Design review of an antibody Fv against a plant glutathione S-transferase

The target was a glutathione S-transferase from Petrosaviidae, possibly a single domain of it: MADVMLLDFWASPFGQRCRIALAEKGVAYEYSEQNLEQKSELLLRSNPVHKKIPVLLHGGRPVCESLIILTYIDEAWPEMMPLLPRDPYARAQARFWANYIDNKVYTMEPRFIKTTEKRTKPCRFNVPQS

The starting antibody Fv was: VH: QVQLQQPGAELVKPGASVKLSCKASGYGATEGLMHWVKQRPGRGLEWIGRILLNYGDTAYNEKFKSKATLTVDKPSSTAYMALSSLTSADSAVYYCARPQPLGYGGLDYWGQGTTLTVSS VL: QAVVTQESALTTSPGETVTLTCRSSTGAVTRANGANWVQEKPDHLFTGLIGGTSKRAPGVPARFSGSLIGDKAALTITGGQTEDEAIYFCALYHNKEKVFGGGTKLTVL

A model of the two together, with the target as the first chain:
Amino acid sequence: MADVMLLDFWASPFGQRCRIALAEKGVAYEYSEQNLEQKSELLLRSNPVHKKIPVLLHGGRPVCESLIILTYIDEAWPEMMPLLPRDPYARAQARFWANYIDNKVYTMEPRFIKTTEKRTKPCRFNVPQS
Amino acid sequence: QVQLQQPGAELVKPGASVKLSCKASGYGATEGLMHWVKQRPGRGLEWIGRILLNYGDTAYNEKFKSKATLTVDKPSSTAYMALSSLTSADSAVYYCARPQPLGYGGLDYWGQGTTLTVSS
Amino acid sequence: QAVVTQESALTTSPGETVTLTCRSSTGAVTRANGANWVQEKPDHLFTGLIGGTSKRAPGVPARFSGSLIGDKAALTITGGQTEDEAIYFCALYHNKEKVFGGGTKLTVL
Repeated sequence: MADVMLLDFWASPFGQRCRIALAEKGVAYEYSEQNLEQKSELLLRSNPVHKKIPVLLHGGRPVCESLIILTYIDEAWPEMMPLLPRDPYARAQARFWANYIDNKVYTMEPRFIKTTEKRTKPCRFNVPQS
Repeated sequence: QVQLQQPGAELVKPGASVKLSCKASGYGATEGLMHWVKQRPGRGLEWIGRILLNYGDTAYNEKFKSKATLTVDKPSSTAYMALSSLTSADSAVYYCARPQPLGYGGLDYWGQGTTLTVSS
Repeated sequence: QAVVTQESALTTSPGETVTLTCRSSTGAVTRANGANWVQEKPDHLFTGLIGGTSKRAPGVPARFSGSLIGDKAALTITGGQTEDEAIYFCALYHNKEKVFGGGTKLTVL
């Protein structure tokens, strides 16, 4: 069954968001762990603009950016429990706060994330530091 | 509606190789997954592997990793399965199958199958 | 390594409801296994019935439904017809591989 594939990285919170959404919808998918230091041809061809994970491949067609992927999952599998409210105003508010978190925590902090990684343990591969 | 066309039969000698074809037509014929399945009389079905038609990405059943090679030629909308070092155990009917485009998964559409006979 | 097990044969009558099951040797079947059901009629005529555990393929009659029952995937034929006499295979996705069951021969008397 892998009509659905998720190109992902195990430690990514953006990828985790997609993994949780697929699980909540009961969608079977092929998980594809990506090496972010040596990006695969599959990743580069499916997300040529940003070359980043996560990427959802549905029927071979890529959907990029985790919040866009969440909206896609909600719309593609509508008969399962909704991920977002159906009321237009409530839906807009949910998307606003999700985007706010991304801009304030992850995007606004790319410099801090890079600096923190230099000052703390490298975490690219899940190996405990001792 | 997707249609999958396979040759009806192939006759080959032991030790040879063969390249089985599956020509797809219809909406989305060159997108999504194409699966390959082996059927021997009275032995049920075995999944060989799948190819992502868009990009050529493959995954195989461990049993078939050294036997089968999946490729796609997008201009002709044709998927191929090459089988190497043929023996009598490779005599079977081989099918291509795929989900409907942008569907919920499944093996919705099947080719008619190619009967491969490996005989001296 | 996963083994997928189905009943070898079942018998039903026109108008009756019959349930075919599909068990995995690795544990309970869940939606993550994306159960597929396919029908084989003579002469090697394969038709997809169910994908993603419960989604009917296009054109498949409503009497066919897919579900999870206990630890197994299930295909239920509600109000079976003589034309439903066939061999039914399930397939489960596990660890990047799809594994077929042995098939169930359904006889409709």

The site combined the target's N-terminal residues Met1 to Met5, the stretch from Gly26 to Tyr31, and the turn from His58 to Arg61. A helix bearing Leu42, Arg45 and Ser46 and a loop bearing Trp77 and Glu79 completed it. Below, antibody residues are marked HC for the heavy chain or LC for the light chain, and unmarked residues belong to the target. Numbering runs sequentially along each chain. All structures and binding effects were computed, not measured, and may be mistaken.

The first step changed HC leucine 33 to phenylalanine, HC proline 101 to leucine and LC alanine 32 to arginine. HC Leu33 had rested against Asp3, HC Pro101 had no lasting contact, and LC Ala32 had grazed Ala28. The trio outperformed the start in silico and was carried forward. HC Phe33 spread across Ala2, Asp3 and Met5, HC Leu101 reached Gly59, and LC Arg32 lay against Tyr29. HC Tyr55 also gained a hydrogen bond to the Gly60 backbone. Fuller coverage of the site probably helped, though this step could not assign credit to any one swap.

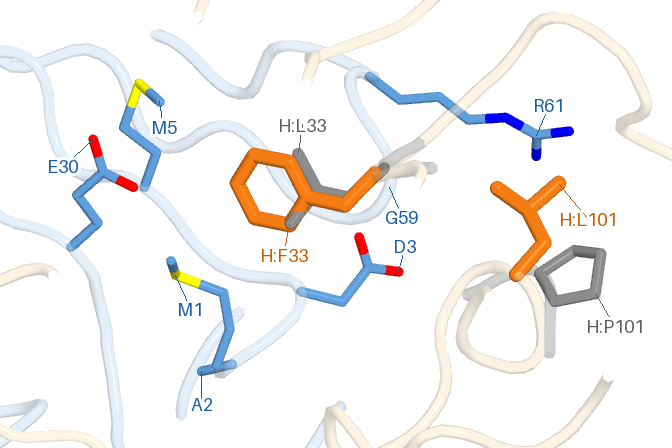
HC leucine 33 to phenylalanine and HC proline 101 to leucine near target Ala2, Asp3, Met5 and Gly59, with old side chains gray, new ones orange and target residues blue. Throughout, dashed lines are the polar contacts of just the one model drawn; some don't hold up in repeat predictions, and the text doesn't count them.

The next swap, LC arginine 32 to glycine, removed the side chain lying against Tyr29. Predicted binding was about the same, and arginine stayed. Glycine only brushed Ala28, suggesting that the Tyr29 contact was worth little at this stage.

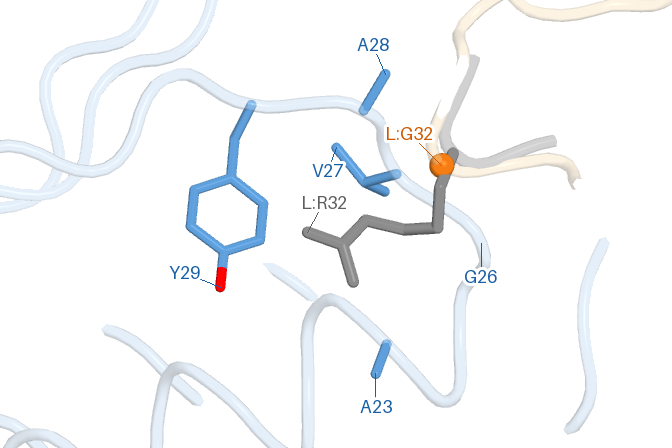
LC arginine 32 to glycine beside target Ala28 and Tyr29.

Changing HC leucine 101 to glycine altered a CDR-H3 residue that sat against Gly59. This variant underperformed the best design so far in silico. Glycine made no steady contact, and both the HC Tyr55 bond to Gly60 and a salt bridge from LC Lys55 to Glu79 disappeared. Leucine likely helped by covering the turn, and glycine may also have loosened the antibody loop.

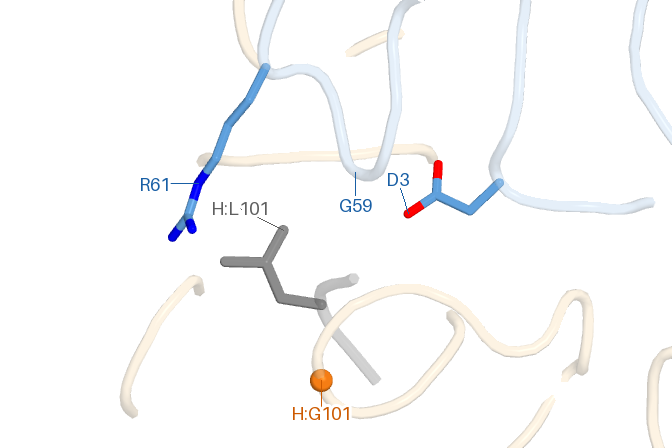
HC leucine 101 to glycine near target Asp3, Gly59 and Arg61.

HC phenylalanine 33 to asparagine replaced the ring covering Ala2, Asp3 and Met5. The swap was computed to be roughly neutral, so phenylalanine remained. Asparagine hydrogen-bonded to the Ala2 backbone, which may have compensated for the lost packing.

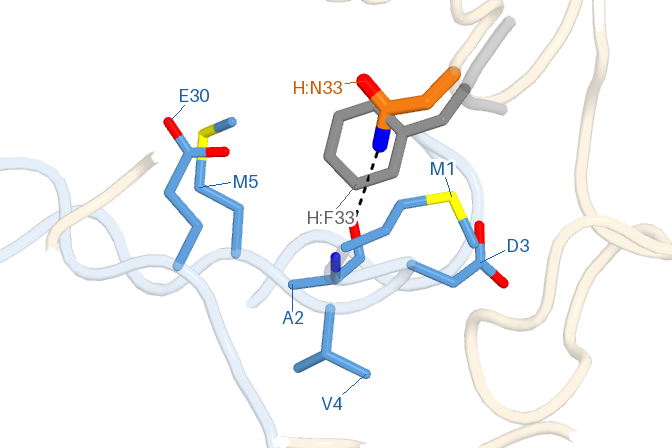
HC phenylalanine 33 to asparagine beside target Ala2, Asp3 and Met5.

One step combined HC arginine 50 to serine, HC tyrosine 55 to phenylalanine and HC glycine 103 to serine. The arginine had formed a salt bridge with Glu30, and the glycine had skimmed Asp3 and His58. The tyrosine had lain against Leu42, Arg45 and Ser46 while bonding to the Gly60 backbone. The result was a large predicted loss. The complex could not be modelled reliably, leaving no new contacts to interpret. Removing the charge and the tyrosine hydroxyl were plausible causes, but neither was tested alone.

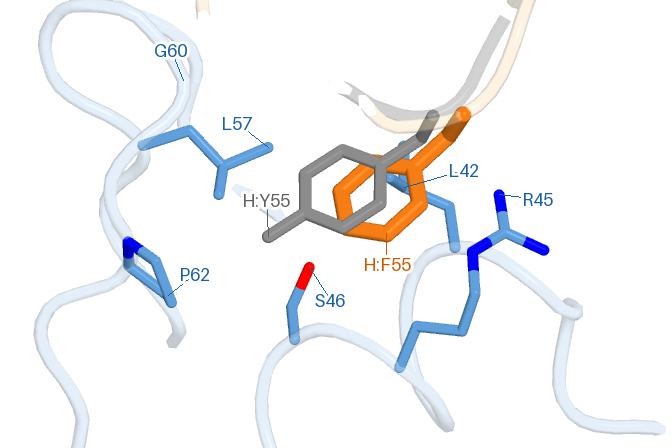
HC tyrosine 55 to phenylalanine near target Leu42, Arg45, Ser46 and Gly60.

In CDR-L3, LC lysine 96 to tyrosine changed a residue in faint contact with Tyr31. It made no clear difference in silico and was not kept. The new ring leaned on Glu30, a contact that apparently offered no net benefit.

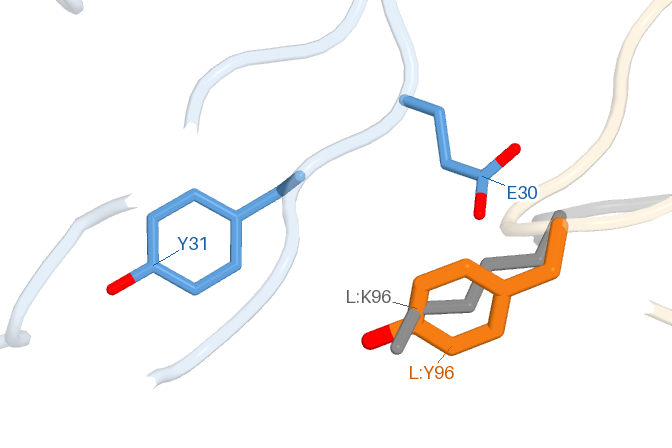
LC lysine 96 to tyrosine beside target Glu30 and Tyr31.

In the same loop, LC tyrosine 93 to serine removed a ring that touched Met1, Tyr29 and Glu30. The variant was predicted to bind more tightly and became the best design so far. Serine hydrogen-bonded to the Met1 backbone, HC Leu107 met Met1, LC Arg32 bonded to the Tyr29 backbone, and LC Lys96 reached Glu30. The LC Lys55 salt bridge to Glu79 and a backbone bond from HC Asn54 to Arg45 were lost. The smaller side chain probably let the target's N-terminus settle between the two chains.

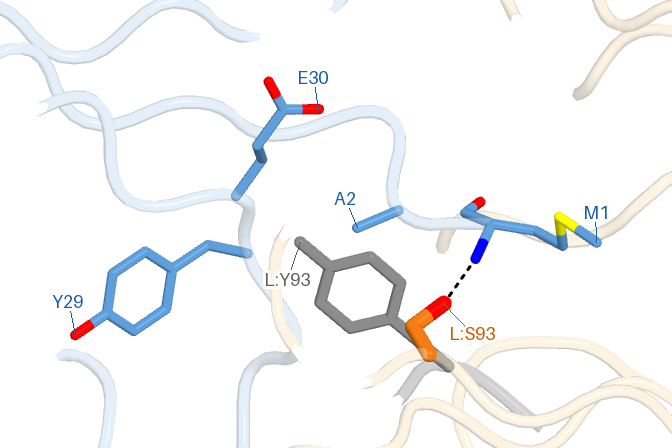
LC tyrosine 93 to serine near target Met1, Tyr29 and Glu30.

Next came HC leucine 102 to threonine, at a residue that rested on His58 and bonded through its backbone to Asp3. The swap was computed to be unfavorable. Threonine scarcely reached His58 and the Asp3 bond was gone, suggesting that a short, branched side chain could not seat the loop as leucine had.

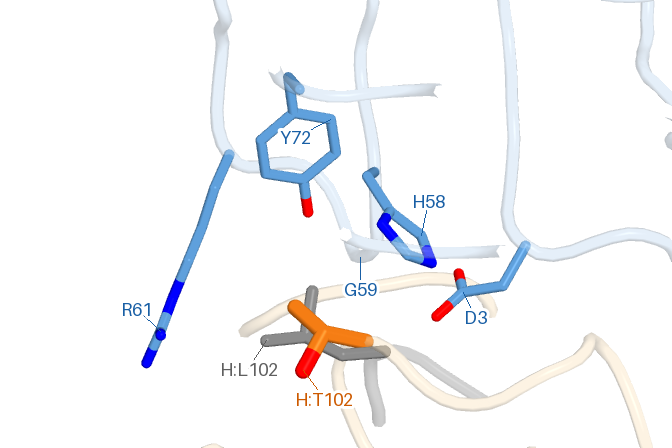
HC leucine 102 to threonine near target Asp3, His58 and Arg61.

HC glycine 32 to alanine, HC phenylalanine 33 to isoleucine and HC tyrosine 104 to tryptophan were tried together. The glycine had shared a backbone-to-backbone hydrogen bond with Gly59, and the phenylalanine had covered Ala2, Asp3 and Met5. The tyrosine had touched Trp77 and bonded to Glu79. The combination was predicted to destabilize the complex severely, and no trustworthy binding arrangement emerged. Crowding at the close backbone approach to Gly59 was one possible cause, inseparable here from the other swaps.

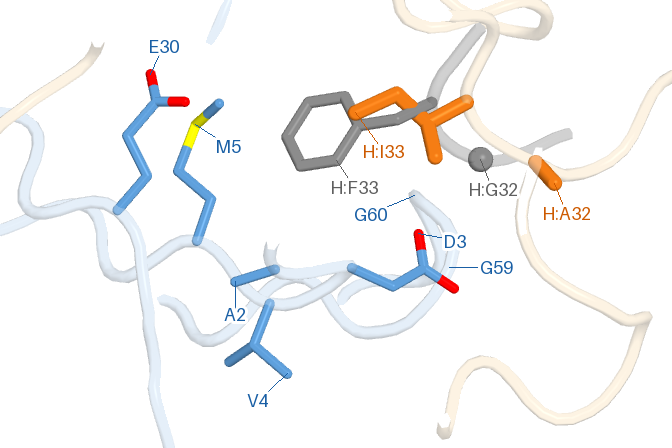
HC glycine 32 to alanine and HC phenylalanine 33 to isoleucine, laid onto the earlier design's pose near target Ala2, Asp3, Met5 and Gly59.

A related step made the swaps HC glycine 32 to leucine, HC phenylalanine 33 to isoleucine and HC glycine 106 to leucine. The first two residues had held the contacts just described, while HC Gly106 had grazed Met1. This design underperformed by a wide margin in silico. HC Leu32 lost the backbone bond to Gly59, HC Ile33 touched Ala2, Asp3 and Gly59, and HC Leu106 found no steady partner. Hydrogen bonds from HC Tyr27 to Arg61 and HC Asn54 to Gly60 vanished, and HC Lys74 came near the like-charged Arg45. Despite some new contacts elsewhere, the added bulk seemed to have disturbed the fit around the turn.

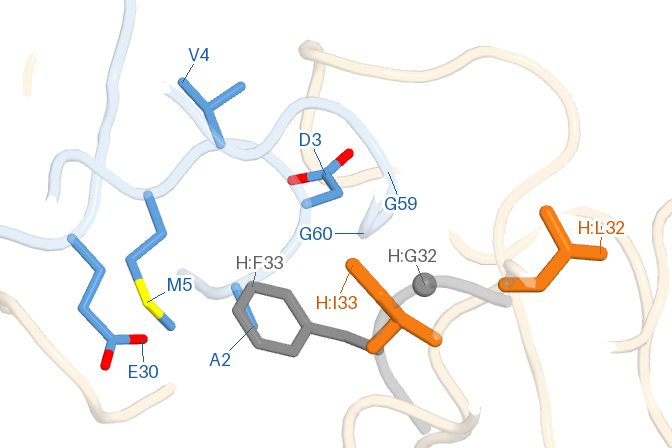
HC glycine 32 to leucine and HC phenylalanine 33 to isoleucine near target Ala2, Asp3, Gly59 and Gly60.

HC tyrosine 104 to arginine replaced the residue that lay against Trp77 and hydrogen-bonded to Glu79. This brought a predicted gain, and the swap was kept. Arginine preserved the Trp77 contact, formed a salt bridge with Glu79 and bonded to the Ala76 backbone. Elsewhere, LC Gly34 gained a backbone-to-backbone bond with Met1. A long, positive side chain probably suited this patch because it could lie along an aromatic ring while reaching both an acid and a backbone carbonyl.

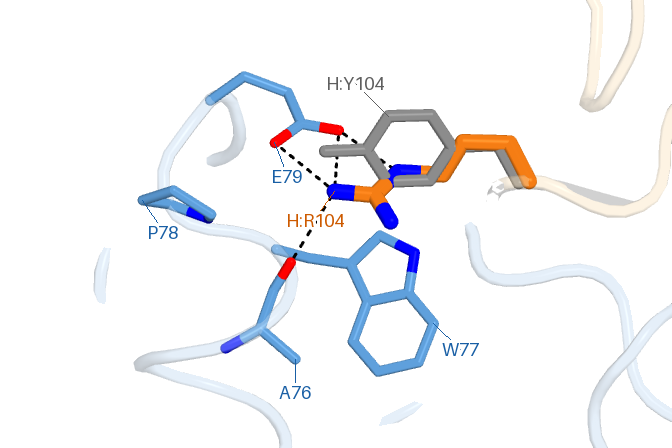
HC tyrosine 104 to arginine beside target Ala76, Trp77 and Glu79.

The following step joined HC asparagine 54 to threonine, HC arginine 104 to histidine and LC serine 93 to tryptophan. The asparagine had touched Gly60 and bonded to its backbone, the arginine had engaged Ala76, Trp77 and Glu79, and the serine by then only brushed Met1. The variant was predicted to bind far more weakly. HC Thr54 touched Gly60 without the bond, HC His104 made only a hydrogen bond to Trp77, and LC Trp93 pressed against Met1, Ala2 and Glu30. LC Lys55 regained Glu79, but HC Leu107 left Met1, and the bonds from HC Tyr55 to Gly60 and LC Arg32 to Tyr29 broke. Lost polar contacts and renewed bulk near Met1 could both have contributed.

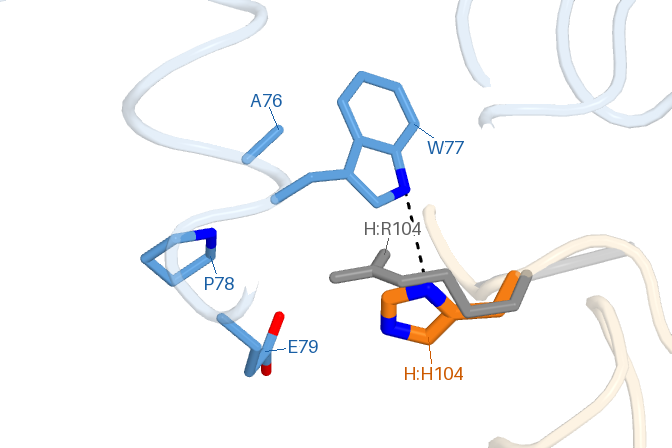
HC arginine 104 to histidine beside target Ala76, Trp77 and Glu79.

HC aspartate 57 to leucine changed a residue that touched Leu42 and, in the starting design, had sat near the like-charged Glu30. The outcome was a predicted loss. Leucine contacted Met5 instead of Leu42. HC Tyr55 gained contact with Gly60 but lost its backbone bond to Arg45, and LC Asn36 and LC Phe100 parted from Met1. The hydrophobic side chain may have shifted the Fv as it found a different partner.

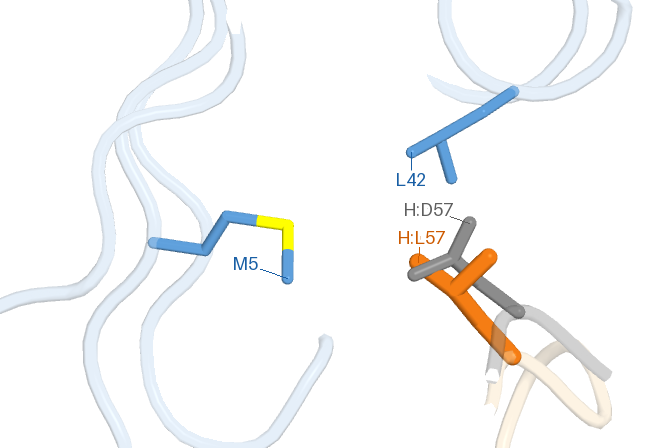
HC aspartate 57 to leucine near target Met5 and Leu42.

LC glycine 34 to histidine added a side chain where the antibody backbone bonded to that of Met1. The swap was predicted to destabilize the complex. Histidine touched Ala28, but the Met1 bond was lost, LC Arg31 left Gly26, and LC Arg32 left Tyr29. Glycine probably allowed CDR-L1 a closer approach than histidine could.

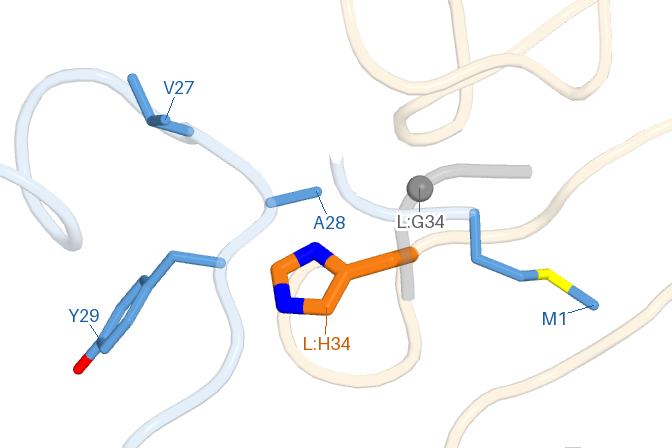
LC glycine 34 to histidine near target Met1, Ala28 and Tyr29.

HC leucine 102 to asparagine revisited a residue that now lay against both His58 and Arg61, with its backbone bonded to Asp3. Asparagine underperformed leucine in silico. It only skimmed His58 and Arg61 and lost the Asp3 bond. HC Tyr55 also lost its bond to Gly60, although HC Asn54 regained one to Arg45. Together with the threonine result, this suggested that the position needed leucine's nonpolar surface.

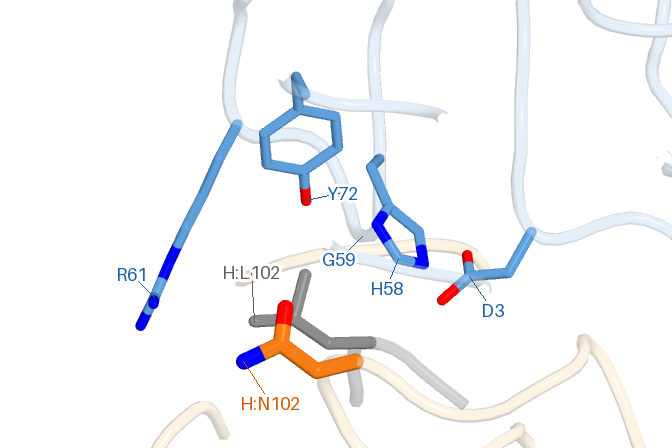
HC leucine 102 to asparagine near target Asp3, His58 and Arg61.

Another step combined HC glycine 32 to asparagine, HC arginine 50 to lysine and HC aspartate 57 to threonine. These residues had provided the Gly59 backbone bond, the Glu30 salt bridge and a Leu42 contact, respectively. The set was computed to be strongly unfavorable. HC Asn32 kept the Gly59 bond and added one to Asp3, HC Lys50 kept the salt bridge, and HC Thr57 drew back from Leu42. HC Phe33 lost Ala2, HC Pro99 lost Asp3, and HC Leu101 moved from Gly59 to Arg61. Disturbed packing among these neighbors may have mattered, but the contacts did not fully explain so large a loss.

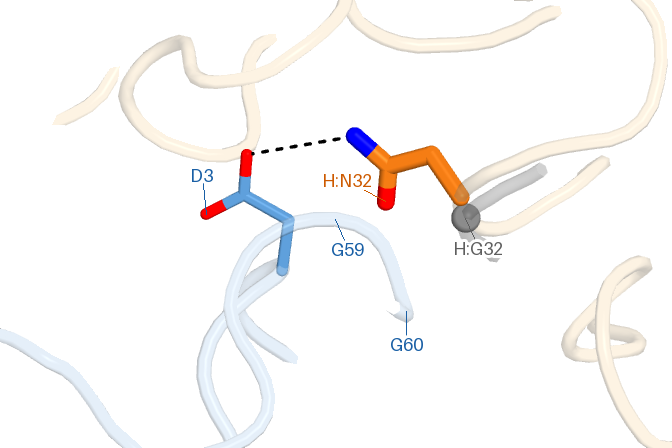
HC glycine 32 to asparagine near target Asp3, Gly59 and Gly60.

HC proline 99 to serine was tried with HC glycine 103 to asparagine and LC arginine 32 to serine. The proline had rested on Asp3, the glycine had grazed Asp3 and His58, and the arginine had touched Tyr29 and bonded to its backbone. A large predicted loss followed. HC Ser99 hydrogen-bonded to Asp3, while HC Asn103 only brushed His58 and LC Ser32 only brushed Gly26 and Ala28. New backbone bonds linked HC Phe33 to Asp3 and HC Gly105 to Met1, but HC Leu102 lost its Asp3 bond and LC Asn36 left Met1. Replacing both a proline and a glycine may have reshaped CDR-H3, though the LC swap could also have contributed.

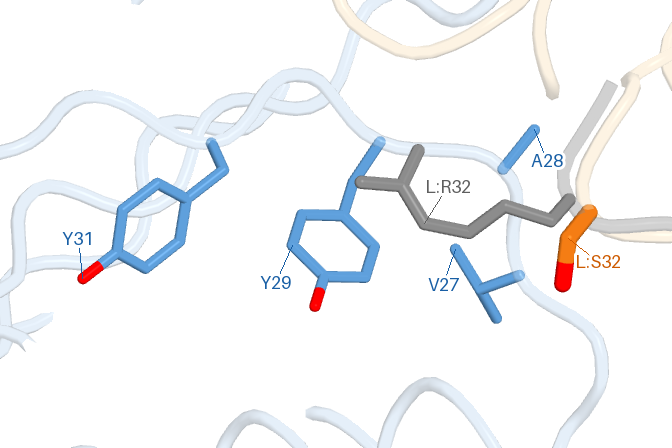
LC arginine 32 to serine near target Ala28 and Tyr29.

The best design overall emerged from the step that changed HC tyrosine 104 to arginine. It also carried HC Phe33, HC Leu101, LC Arg32 and LC Ser93, and it far outperformed the start in silico, with a confidently modelled interface.

Its sequence was: VH: QVQLQQPGAELVKPGASVKLSCKASGYGATEGFMHWVKQRPGRGLEWIGRILLNYGDTAYNEKFKSKATLTVDKPSSTAYMALSSLTSADSAVYYCARPQLLGRGGLDYWGQGTTLTVSS VL: QAVVTQESALTTSPGETVTLTCRSSTGAVTRRNGANWVQEKPDHLFTGLIGGTSKRAPGVPARFSGSLIGDKAALTITGGQTEDEAIYFCALSHNKEKVFGGGTKLTVL

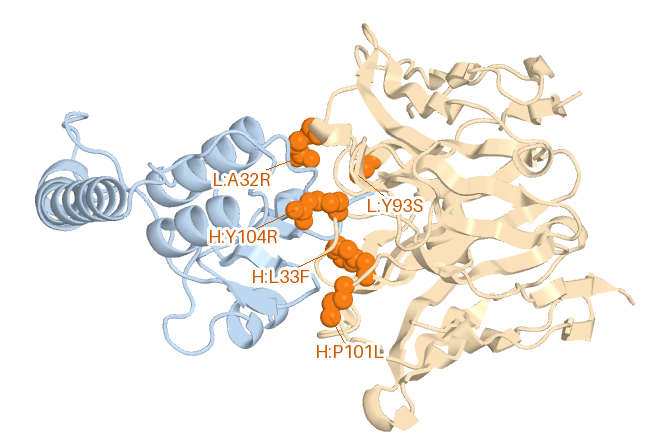
The whole final complex, with the target pale blue, the binder pale orange and side chains that differ from the start as orange spheres.

Overall, the predictions favored a close fit around the target's His58 to Arg61 turn, with leucines at HC 101 and 102 and hydrogen bonds from HC Gly32, HC Asn54 and HC Tyr55. HC Tyr27 and HC Glu31 engaged Arg61 but were never varied. Near Met1, the predictions preferred small residues, serine at LC 93 and glycine at LC 34. Positive side chains met the target's glutamates, with HC Arg104 favored at Glu79 and HC Arg50 and LC Lys98 paired with Glu30. Aspartate was preferred to leucine at HC 57. HC 33, LC 32 and LC 96 each tolerated the single swap tried there.

The predictions argued against smaller or polar replacements for the two CDR-H3 leucines, and against bulk beside Met1. Every variant that altered HC Gly32, HC Arg50 or HC Gly103 fared much worse in silico, but always alongside other swaps, so the case for preserving them was suggestive only.